A nanobody against an AlpA family transcriptional regulator

The surface this nanobody covers belongs to an AlpA family transcriptional regulator from Alphaproteobacteria. It combines a long loop with a neighboring stretch of strand, and mixes hydrophobic side chains, exposed backbone and arginines. The structures described here are computed, and every effect on binding comes from calculation rather than experiment.

Target: MADAAAAPGSAGADAPLVIRPGDRLIDLKEVKARTSLSTATIYRRRGRTFPRSYPISESRVAWLQSDVDRWIQEQISKGQ

Starting nanobody: QVQLQESGGGLVQAGGSLRLSCAASGNVRSDDTMGWYRQAPGKEREFVASIVGRRIVNYADSVKGRFTISRDNAKNTVYLQMNSLKPEDTAVYYCAVGRSLYFDREDKFDYWGQGTQVTVSS

Folding the sequences together gives this model.
């Protein structure tokens, strides 16, 4: 993969992302509240050791609630 | 301060297709949630589909695979392509806009259109 910025979701730039019933998006403020991570940590780790974000406008991104919740459960399992 | 105008409704035979449009005016942002609800006579209004941004979508199970929601942010317009229509799809279809990132909670949609009738004959 030659373009790290395009790694997740690059093949589906115009294709819809269909979410599951009952899931929702959460913004950075809510991610910080749920995880206690700093903005810098979230942006450094997203798409690597933290769930990827999805663009919702030219200037805003969001995360799937289910992805963030799964990540939190994984941290609890590691003794966090 | 958002106004919504639906169009594209009408009468169609079962198995047919329709494309609904909803033009939004006023302060609609590209990251607002836009969606479709429907209400058949004597029934509660129910969720159909919604979209955030250009491509993050959710569908009710009853329409998944048959309906497609899409959005043109340059025109502030959301579309609902309805294929393989069934008599039970007969309803007034409402366009809605919300400021939150919920997809299928009716109470999170703040603005509503007047509705467009879709009638599917057997």
């Amino acid at each position: 993969m030659a373009d790290a910025a395009a790694a997740p979701g690059s093949a589906g730039a115009d294709a819809p992302l269909v979410i599951r019933p009952g899931d929702r998006l959460i913004d950075l403020k809510e991610v910080k509240a749920r995880t206690s991570l700093s903005t810098a940590t979230i942006y450094r780790r997203r798409g690597r050791t933290f769930p990827r974000s999805y663009p919702i406008s030219e200037s805003r991104v969001a995360w799937l609630q289910s992805d963030v919740d799964r990540w939190i459960q994984e941290q609890i399992s590691k003794g966090q | 301060q958002v106004q919504l105008q639906e169009s594209g409704g009408g009468l169609v035979q079962a198995g047919g297709s329709l494309r609904l449009s909803c033009a939004a005016s006023g302060n609609v942002r590209s990251d607002d949630t836009m969606g479709w609800y429907r209400q058949a006579p004597g029934k509660e209004r129910e969720f159909v589909a919604s979209i955030v941004g250009r491509r993050i979508v959710n569908y009710a199970d009853s329409v998944k695979g048959r309906f497609t929601i899409s959005r043109d942010n340059a025109k502030n317009t959301v579309y609902l392509q309805m294929n393989s229509l069934k008599p039970e799809d007969t309803a007034v279809y409402y366009c809605a806009v919300g400021r939150s990132l919920y997809f299928d909670r009716e109470d999170k949609f703040d603005y509503w259109g007047q509705g467009t009738q879709v009638t599917v004959s057997s």

Residues are numbered sequentially along each chain, without an antibody numbering scheme. At the start, the binder's CDR2 runs beside target L17 to I19, its CDR3 covers target G22 to L25, and its CDR1 reaches the strand at target I56, S57 and R60. Both chains have an isoleucine at position 56, so keep the two apart. Mutations always refer to the binder, and each trial modifies the incumbent, the best design so far.

Trial 1 makes R99N in CDR3, replacing an arginine that has no steady contact with the target. The variant's interface is predicted to bind far worse, and the starting design stays. No reliable pose emerges. The contacts do not explain this, although the arginine might support the shape of its own loop.

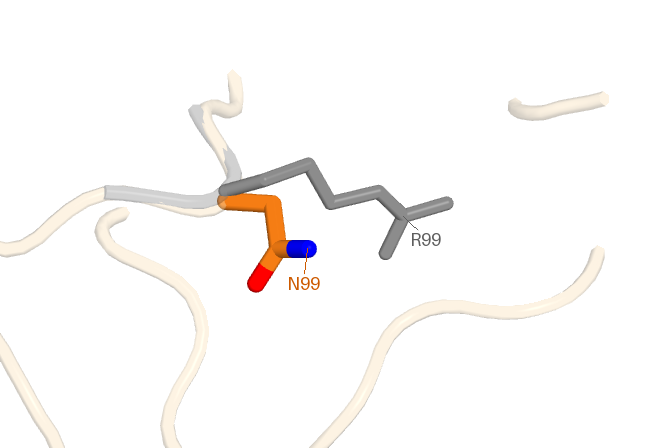
R99N, with no target residue near enough to draw; close-ups show the old side chain in gray, the new one in orange and target residues in blue. Dashes in these pictures mark polar contacts in a single prediction; the text follows the consensus of the predictions, so the two can differ.

Trial 2 combines V57T/S100G. In CDR2, V57 packs against target V18 and forms backbone hydrogen bonds with L17 and I19, while S100 in CDR3 has no lasting contact. One would expect this variant to bind more weakly than the incumbent, so it is dropped. The pose shifts, leaving T57 grazing target I19 and G100 grazing R24 and L25. Binder F103 gains a backbone hydrogen bond to target D23, but binder R55 loses its own to L17. The losses along CDR2 may outweigh the gains, though neither mutation can be singled out.

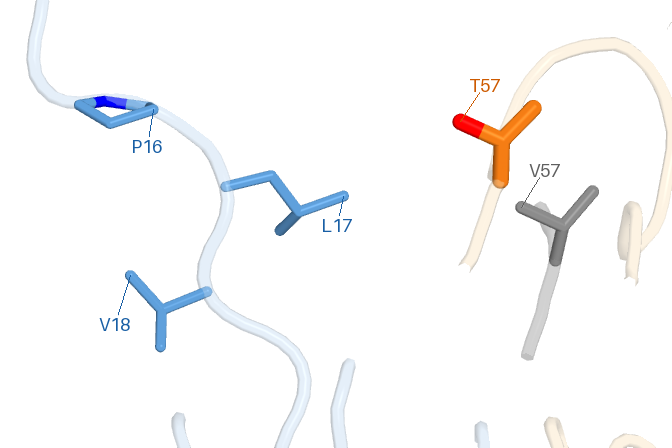
V57T beside target P16, L17 and V18.

Trial 3 tests N58W/Y102S, where N58 of CDR2 rests on target I19 and Y102 of CDR3 on target R24. Predicted affinity falls, and the pair is set aside. W58 still meets I19, but S102 makes no steady contact, and binder L101 loses its backbone hydrogen bond to target L25. Serine may be too small to cover R24, or tryptophan may crowd the loop.

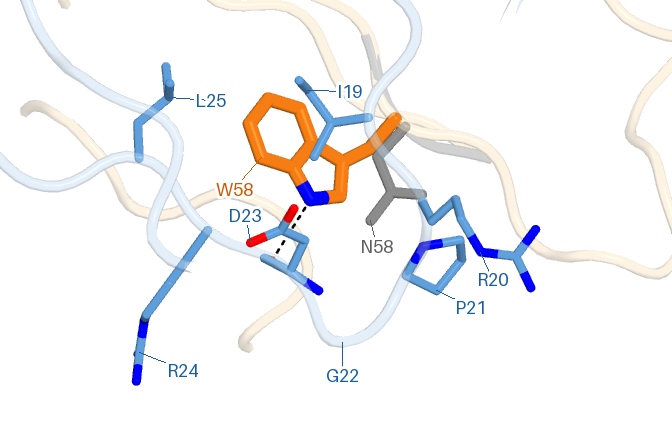
N58W beside the target loop from I19 to L25.

Trial 4 pairs Y102W/D104T in CDR3. Y102 lies against target R24, and D104 hydrogen-bonds to the backbone of target G22. The variant is modelled as a much looser binder than the incumbent and is not kept. It has no dependable pose, so the larger ring and the loss of the aspartate both remain possible causes.

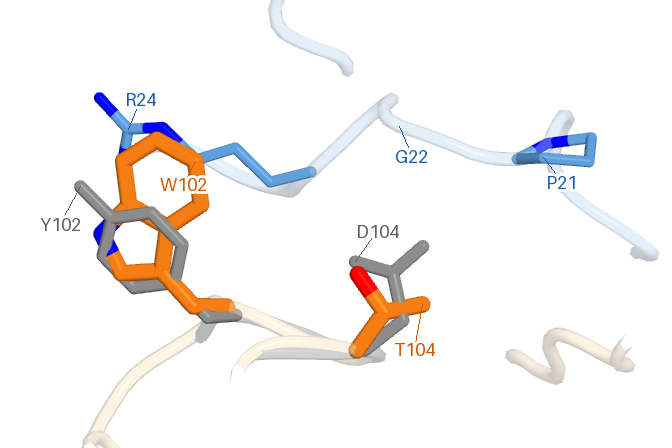
Y102W/D104T laid onto the earlier design's pose, with target P21, G22 and R24.

Trial 5 introduces Y59R/Y102L, replacing the tyrosines that touch target V18 and R24, respectively. The computed interface binds far worse, leaving the incumbent in place. The variant finds no convincing placement. A charged arginine may be a poor partner for hydrophobic V18, but its effect cannot be separated from the leucine's.

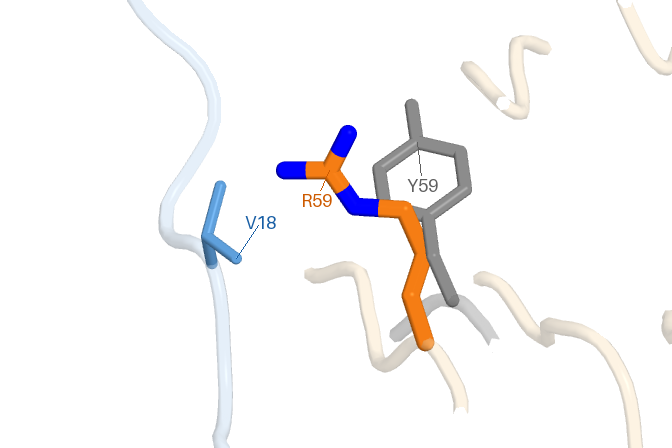
Y59R next to target V18.

Trial 6 makes Y59W/F103H. Y59 contacts target V18, while F103 in CDR3 nestles against target I19, R24 and L25. One would expect much weaker binding than the incumbent's, and the variant is discarded. Its pose is uncertain. Histidine brings polar atoms to a largely hydrophobic patch, a plausible cost, though the bulkier W59 could also contribute.

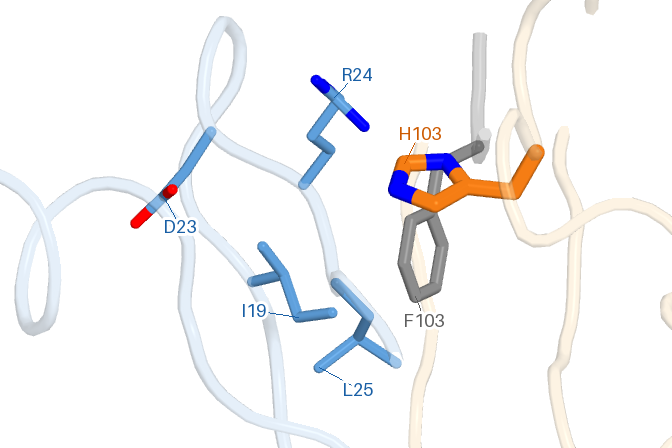
F103H among target I19, D23, R24 and L25.

Trial 7 tests D31I/D104A. D31 in CDR1 lies against target I56, S57 and R60 and forms a salt bridge with R60, while D104 bonds to the G22 backbone. Predicted affinity drops steeply, so neither mutation is retained. No trustworthy pose is found. Neither new side chain can form hydrogen bonds, so the variant probably gives up polar anchors on both the strand and the loop.

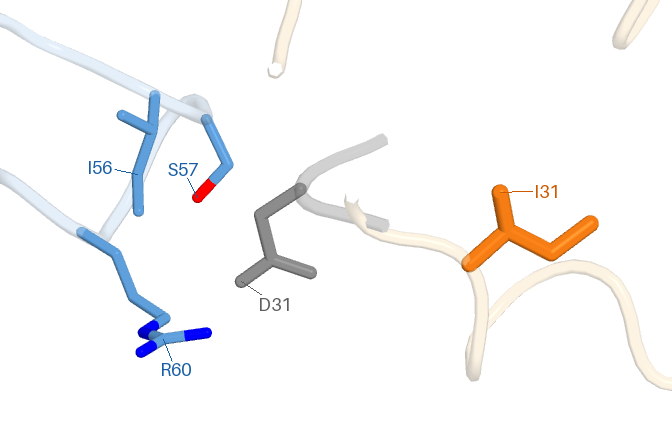
D31I laid onto the earlier design's pose, with target I56, S57 and R60.

Trial 8 combines V52I/I56L in CDR2. V52 packs against target L25 and I56, and the binder's I56 against target L17 and L25. The variant is predicted to be a tighter binder and becomes the incumbent. I52 and L56 keep those partners, and L56 also reaches target Y54. Elsewhere, binder L101 picks up target I26 and binder Y102 hydrogen-bonds to R24, while binder N58 eases off I19. An extra carbon and a relocated branch probably fill the hydrophobic space between loop and strand more snugly, with the credit belonging to the pair.

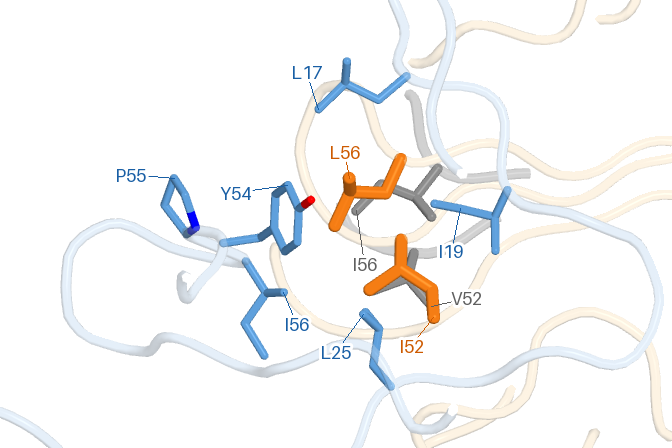
V52I/I56L against target L17, I19, L25, Y54, P55 and I56.

Trial 9 makes R55M/L56W in CDR2. R55 touches target D14, A15 and L17, with hydrogen bonds to the backbone of A15 and L17, and L56 sits against target L17, L25 and Y54. The interface is computed to bind far worse, and the V52I/I56L design stays. With no reliable pose, the reason is tentative: tryptophan may overfill the space that leucine occupies, and methionine lacks arginine's polar tip.

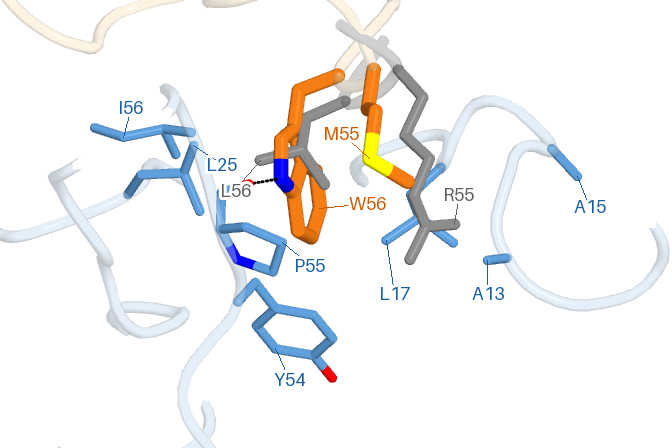
R55M/L56W near target A15, L17, L25, Y54 and I56.

Trial 10 tests F103L alone, at a residue that now packs against target I19 and L25. One would expect this variant to bind far more weakly than the incumbent, and it is dropped. It does not settle into a credible pose. Leucine is hydrophobic too, so the site probably needs the size and flat shape of the phenyl ring. That also fits the earlier variant carrying histidine here.

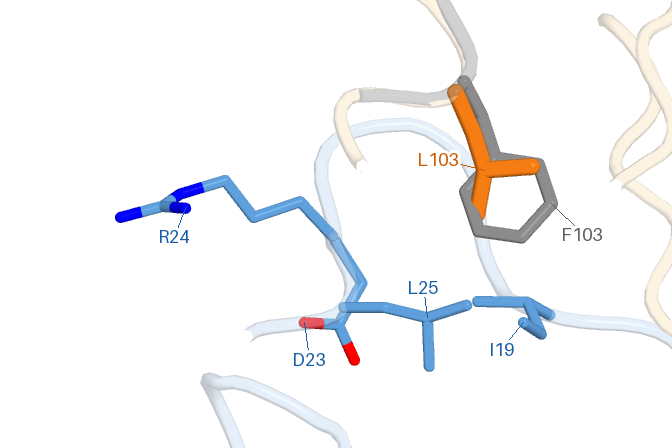
F103L beside target I19, D23, R24 and L25.

Trial 11 makes D104E, lengthening the side chain that bonds to the backbone of target G22. Predicted affinity goes down, so aspartate stays. E104 keeps the bond and adds contact with target P21, but binder V57 loses touch with target P16, and binder R55 comes near the like charge of target R52. The longer reach may nudge the nanobody into a less favorable position.

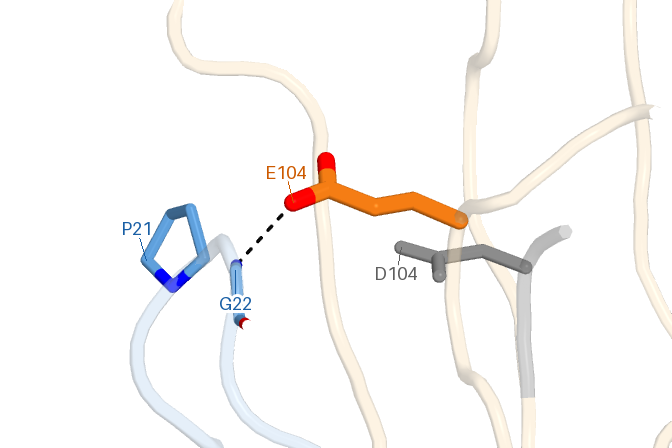
D104E next to target P21 and G22.

Trial 12 pairs D31N/L101H. D31 holds the salt bridge with target R60. L101 in CDR3 packs against target L25, I26 and I56 and bonds to L25 backbone to backbone. The variant is modelled as far looser than the incumbent and goes no further. Its placement is unresolved. Removing the charge opposite R60 and putting a polar ring among hydrophobic residues could each be costly.

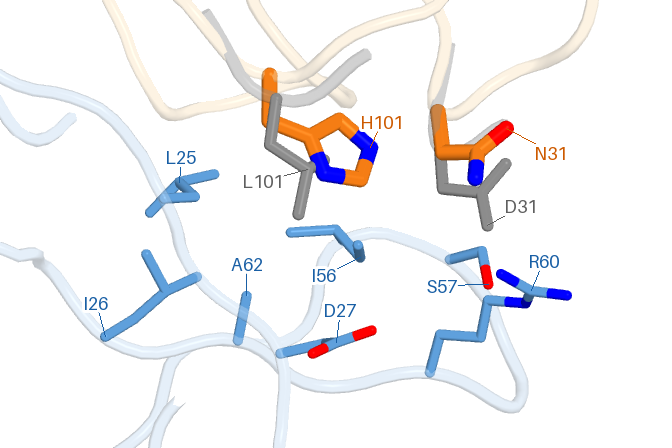
D31N/L101H near target L25, I26, I56, S57 and R60.

Trial 13 introduces G53I in CDR2, where the glycine only brushes target I56. The predicted interface binds much worse, and glycine is retained. I53 does pack against target I56, but binder I52 loses that contact, binder D31 stops packing against R60, and binder R55 leaves D14. Although binder N58 regains I19, the added bulk seems to displace neighbors from more useful positions.

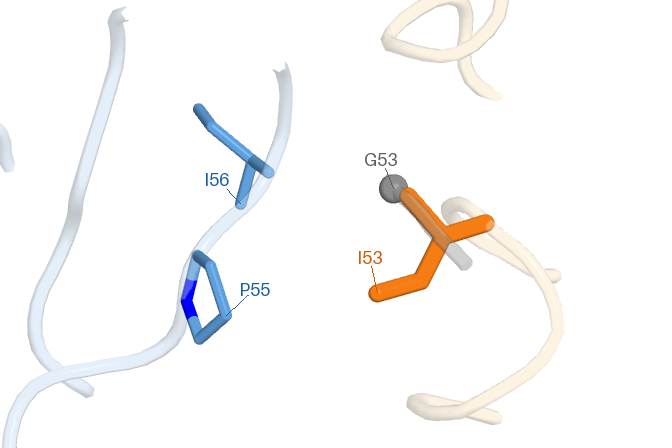
G53I beside target P55 and I56.

Trial 14 tests Y102V. The tyrosine both packs against target R24 and hydrogen-bonds to it. One would expect the variant to bind about as tightly as the incumbent, which keeps its place. V102 preserves the packing without the hydrogen bond, suggesting that neither that bond nor an aromatic ring is essential here. It also cautions against blaming position 102 alone for the earlier paired results.

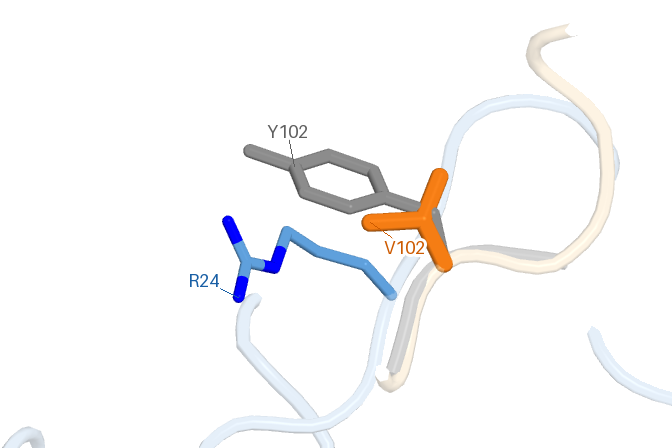
Y102V against target R24.

Trial 15 makes I52Y, at the residue that rests on target L25 and I56. Computed affinity falls sharply, and isoleucine stays. Y52 keeps L25 and hydrogen-bonds to the backbone of target P55, but loses target I56. Binder D31 also gives up its salt bridge with R60, and binder Y102 its bond to R24. The ring is probably too large for a site that accommodates valine and isoleucine, and the new hydrogen bond does not compensate.

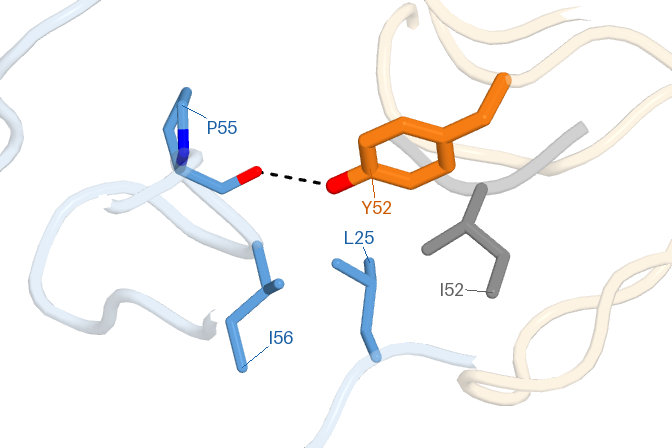
I52Y among target L25, P55 and I56.

Trial 16 combines G53L/D104N. G53 lightly touches target I56, and D104 bonds to the G22 backbone. The variant is predicted to be much looser than the incumbent and is set aside. No firm pose is obtained. Crowding at position 53 would agree with G53I, but the loss of charge at 104 may matter too.

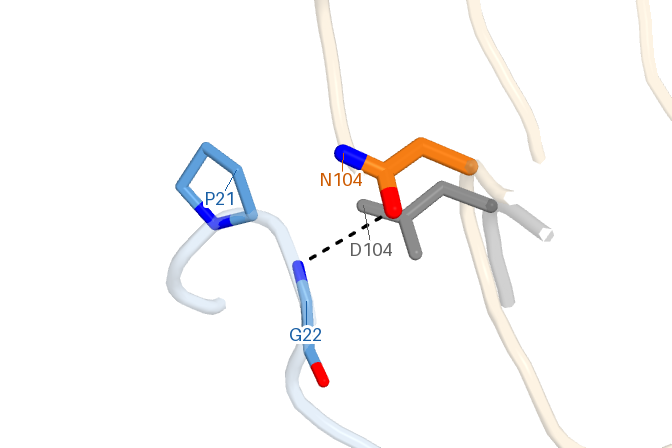
D104N beside target P21 and G22.

Trial 17 tests N58Y/Y102F. N58 skims the target loop from I19 to G22, while Y102 packs against and bonds to R24. The modelled interface binds worse, so the incumbent is unchanged. Y58 lies against target I19, R20 and P21, and F102 stays on R24 without the hydrogen bond. However, binder D104 loses its bond to G22, and binder L101 leaves target I56. Since valine is tolerated at 102, a large ring at 58 disturbing CDR3 is the likelier cause, as it may be with N58W, though neither trial isolates it.

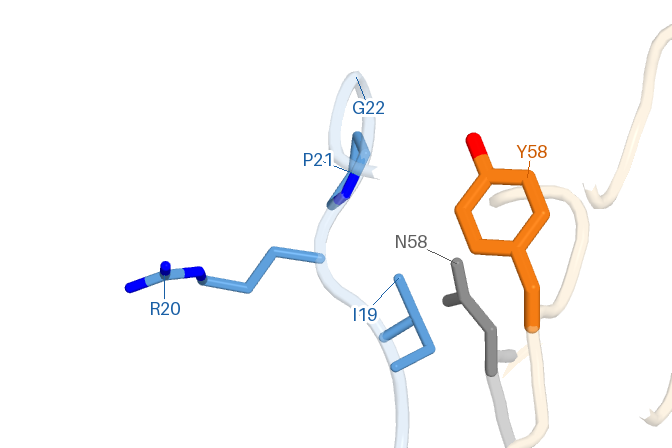
N58Y along target I19, R20, P21 and G22.

Trial 18 makes V57W/N58D. V57 packs against target P16 and V18 and forms backbone hydrogen bonds with L17 and I19, while N58 grazes I19 to G22. One would expect far weaker binding than the incumbent's, and the pair is not adopted. The variant lacks a reliable pose. Tryptophan may not fit so close to the target backbone, and aspartate may be unwelcome beside hydrophobic I19.

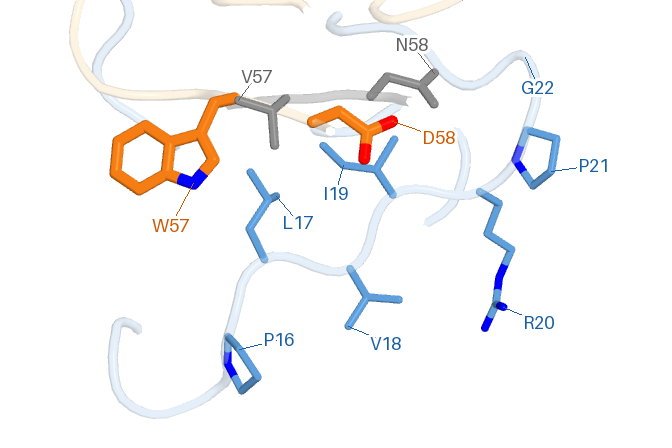
V57W/N58D along the target stretch from P16 to G22.

Trial 19 tests V57T alone, replacing the valine that lies on target P16 and V18 and bonds to the L17 and I19 backbone. Predicted affinity rises, and the variant becomes the incumbent. The pose shifts, and T57 only brushes target I19. Binder N58 now packs against I19, binder F103 forms a backbone hydrogen bond with target D23, and binder R105 reaches G22. Some packing by binder D31 and R55 is lost. Threonine, similar to valine in shape but more polar, may let the nanobody settle toward its CDR3 contacts. Trial 2 shows a shift and the same D23 bond with the opposite outcome, so S100G or the absence of V52I/I56L could account for the difference.

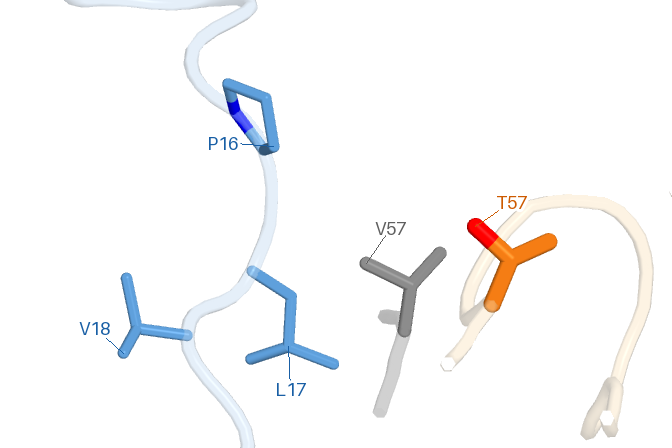
V57T near target P16, L17 and V18.

The best design overall carries V52I/I56L/V57T. It is predicted to bind far better than the starting nanobody, with moderate confidence in the modelled interface.

Final nanobody: QVQLQESGGGLVQAGGSLRLSCAASGNVRSDDTMGWYRQAPGKEREFVASIIGRRLTNYADSVKGRFTISRDNAKNTVYLQMNSLKPEDTAVYYCAVGRSLYFDREDKFDYWGQGTQVTVSS

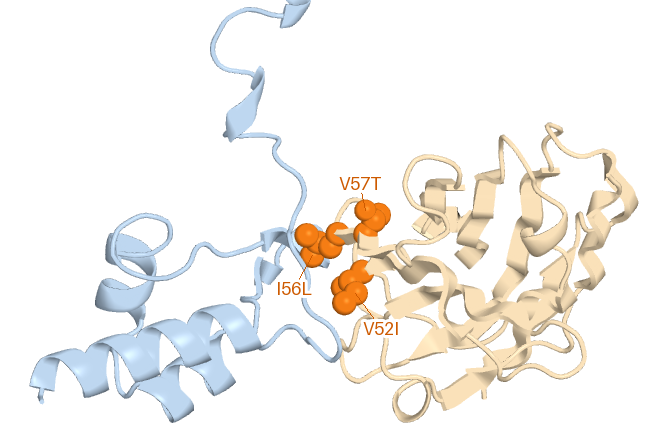
The whole final complex, with the target in pale blue, the binder in pale orange and side chains that differ from the start as orange spheres.

For this target, the predictions favor a closely fitted hydrophobic center over target L17, I19, L25, Y54 and I56. The binder supplies it with medium aliphatic side chains at I52, L56 and L101 and a phenyl ring at F103, while glycine at 53 leaves room. Around that center, the preferred design pairs CDR3 backbone with target D23 and L25, sets D31 opposite target R60, and uses the short D104 to reach the G22 backbone. Binder position 102 covers target R24 about equally well with tyrosine or valine, and threonine is favored at 57 alongside I52 and L56.

The predictions argue against a large ring at binder position 52, bulk at 53, leucine at 103, a longer acid at 104, and asparagine in place of R99, despite that arginine's lack of steady contact. Large aromatics at 56 to 58 and removal of the charge at 31 also look unfavorable, though that evidence comes only from paired mutations. Overall, the models favor modest changes of size and shape over bulky additions that gain a contact by displacing others.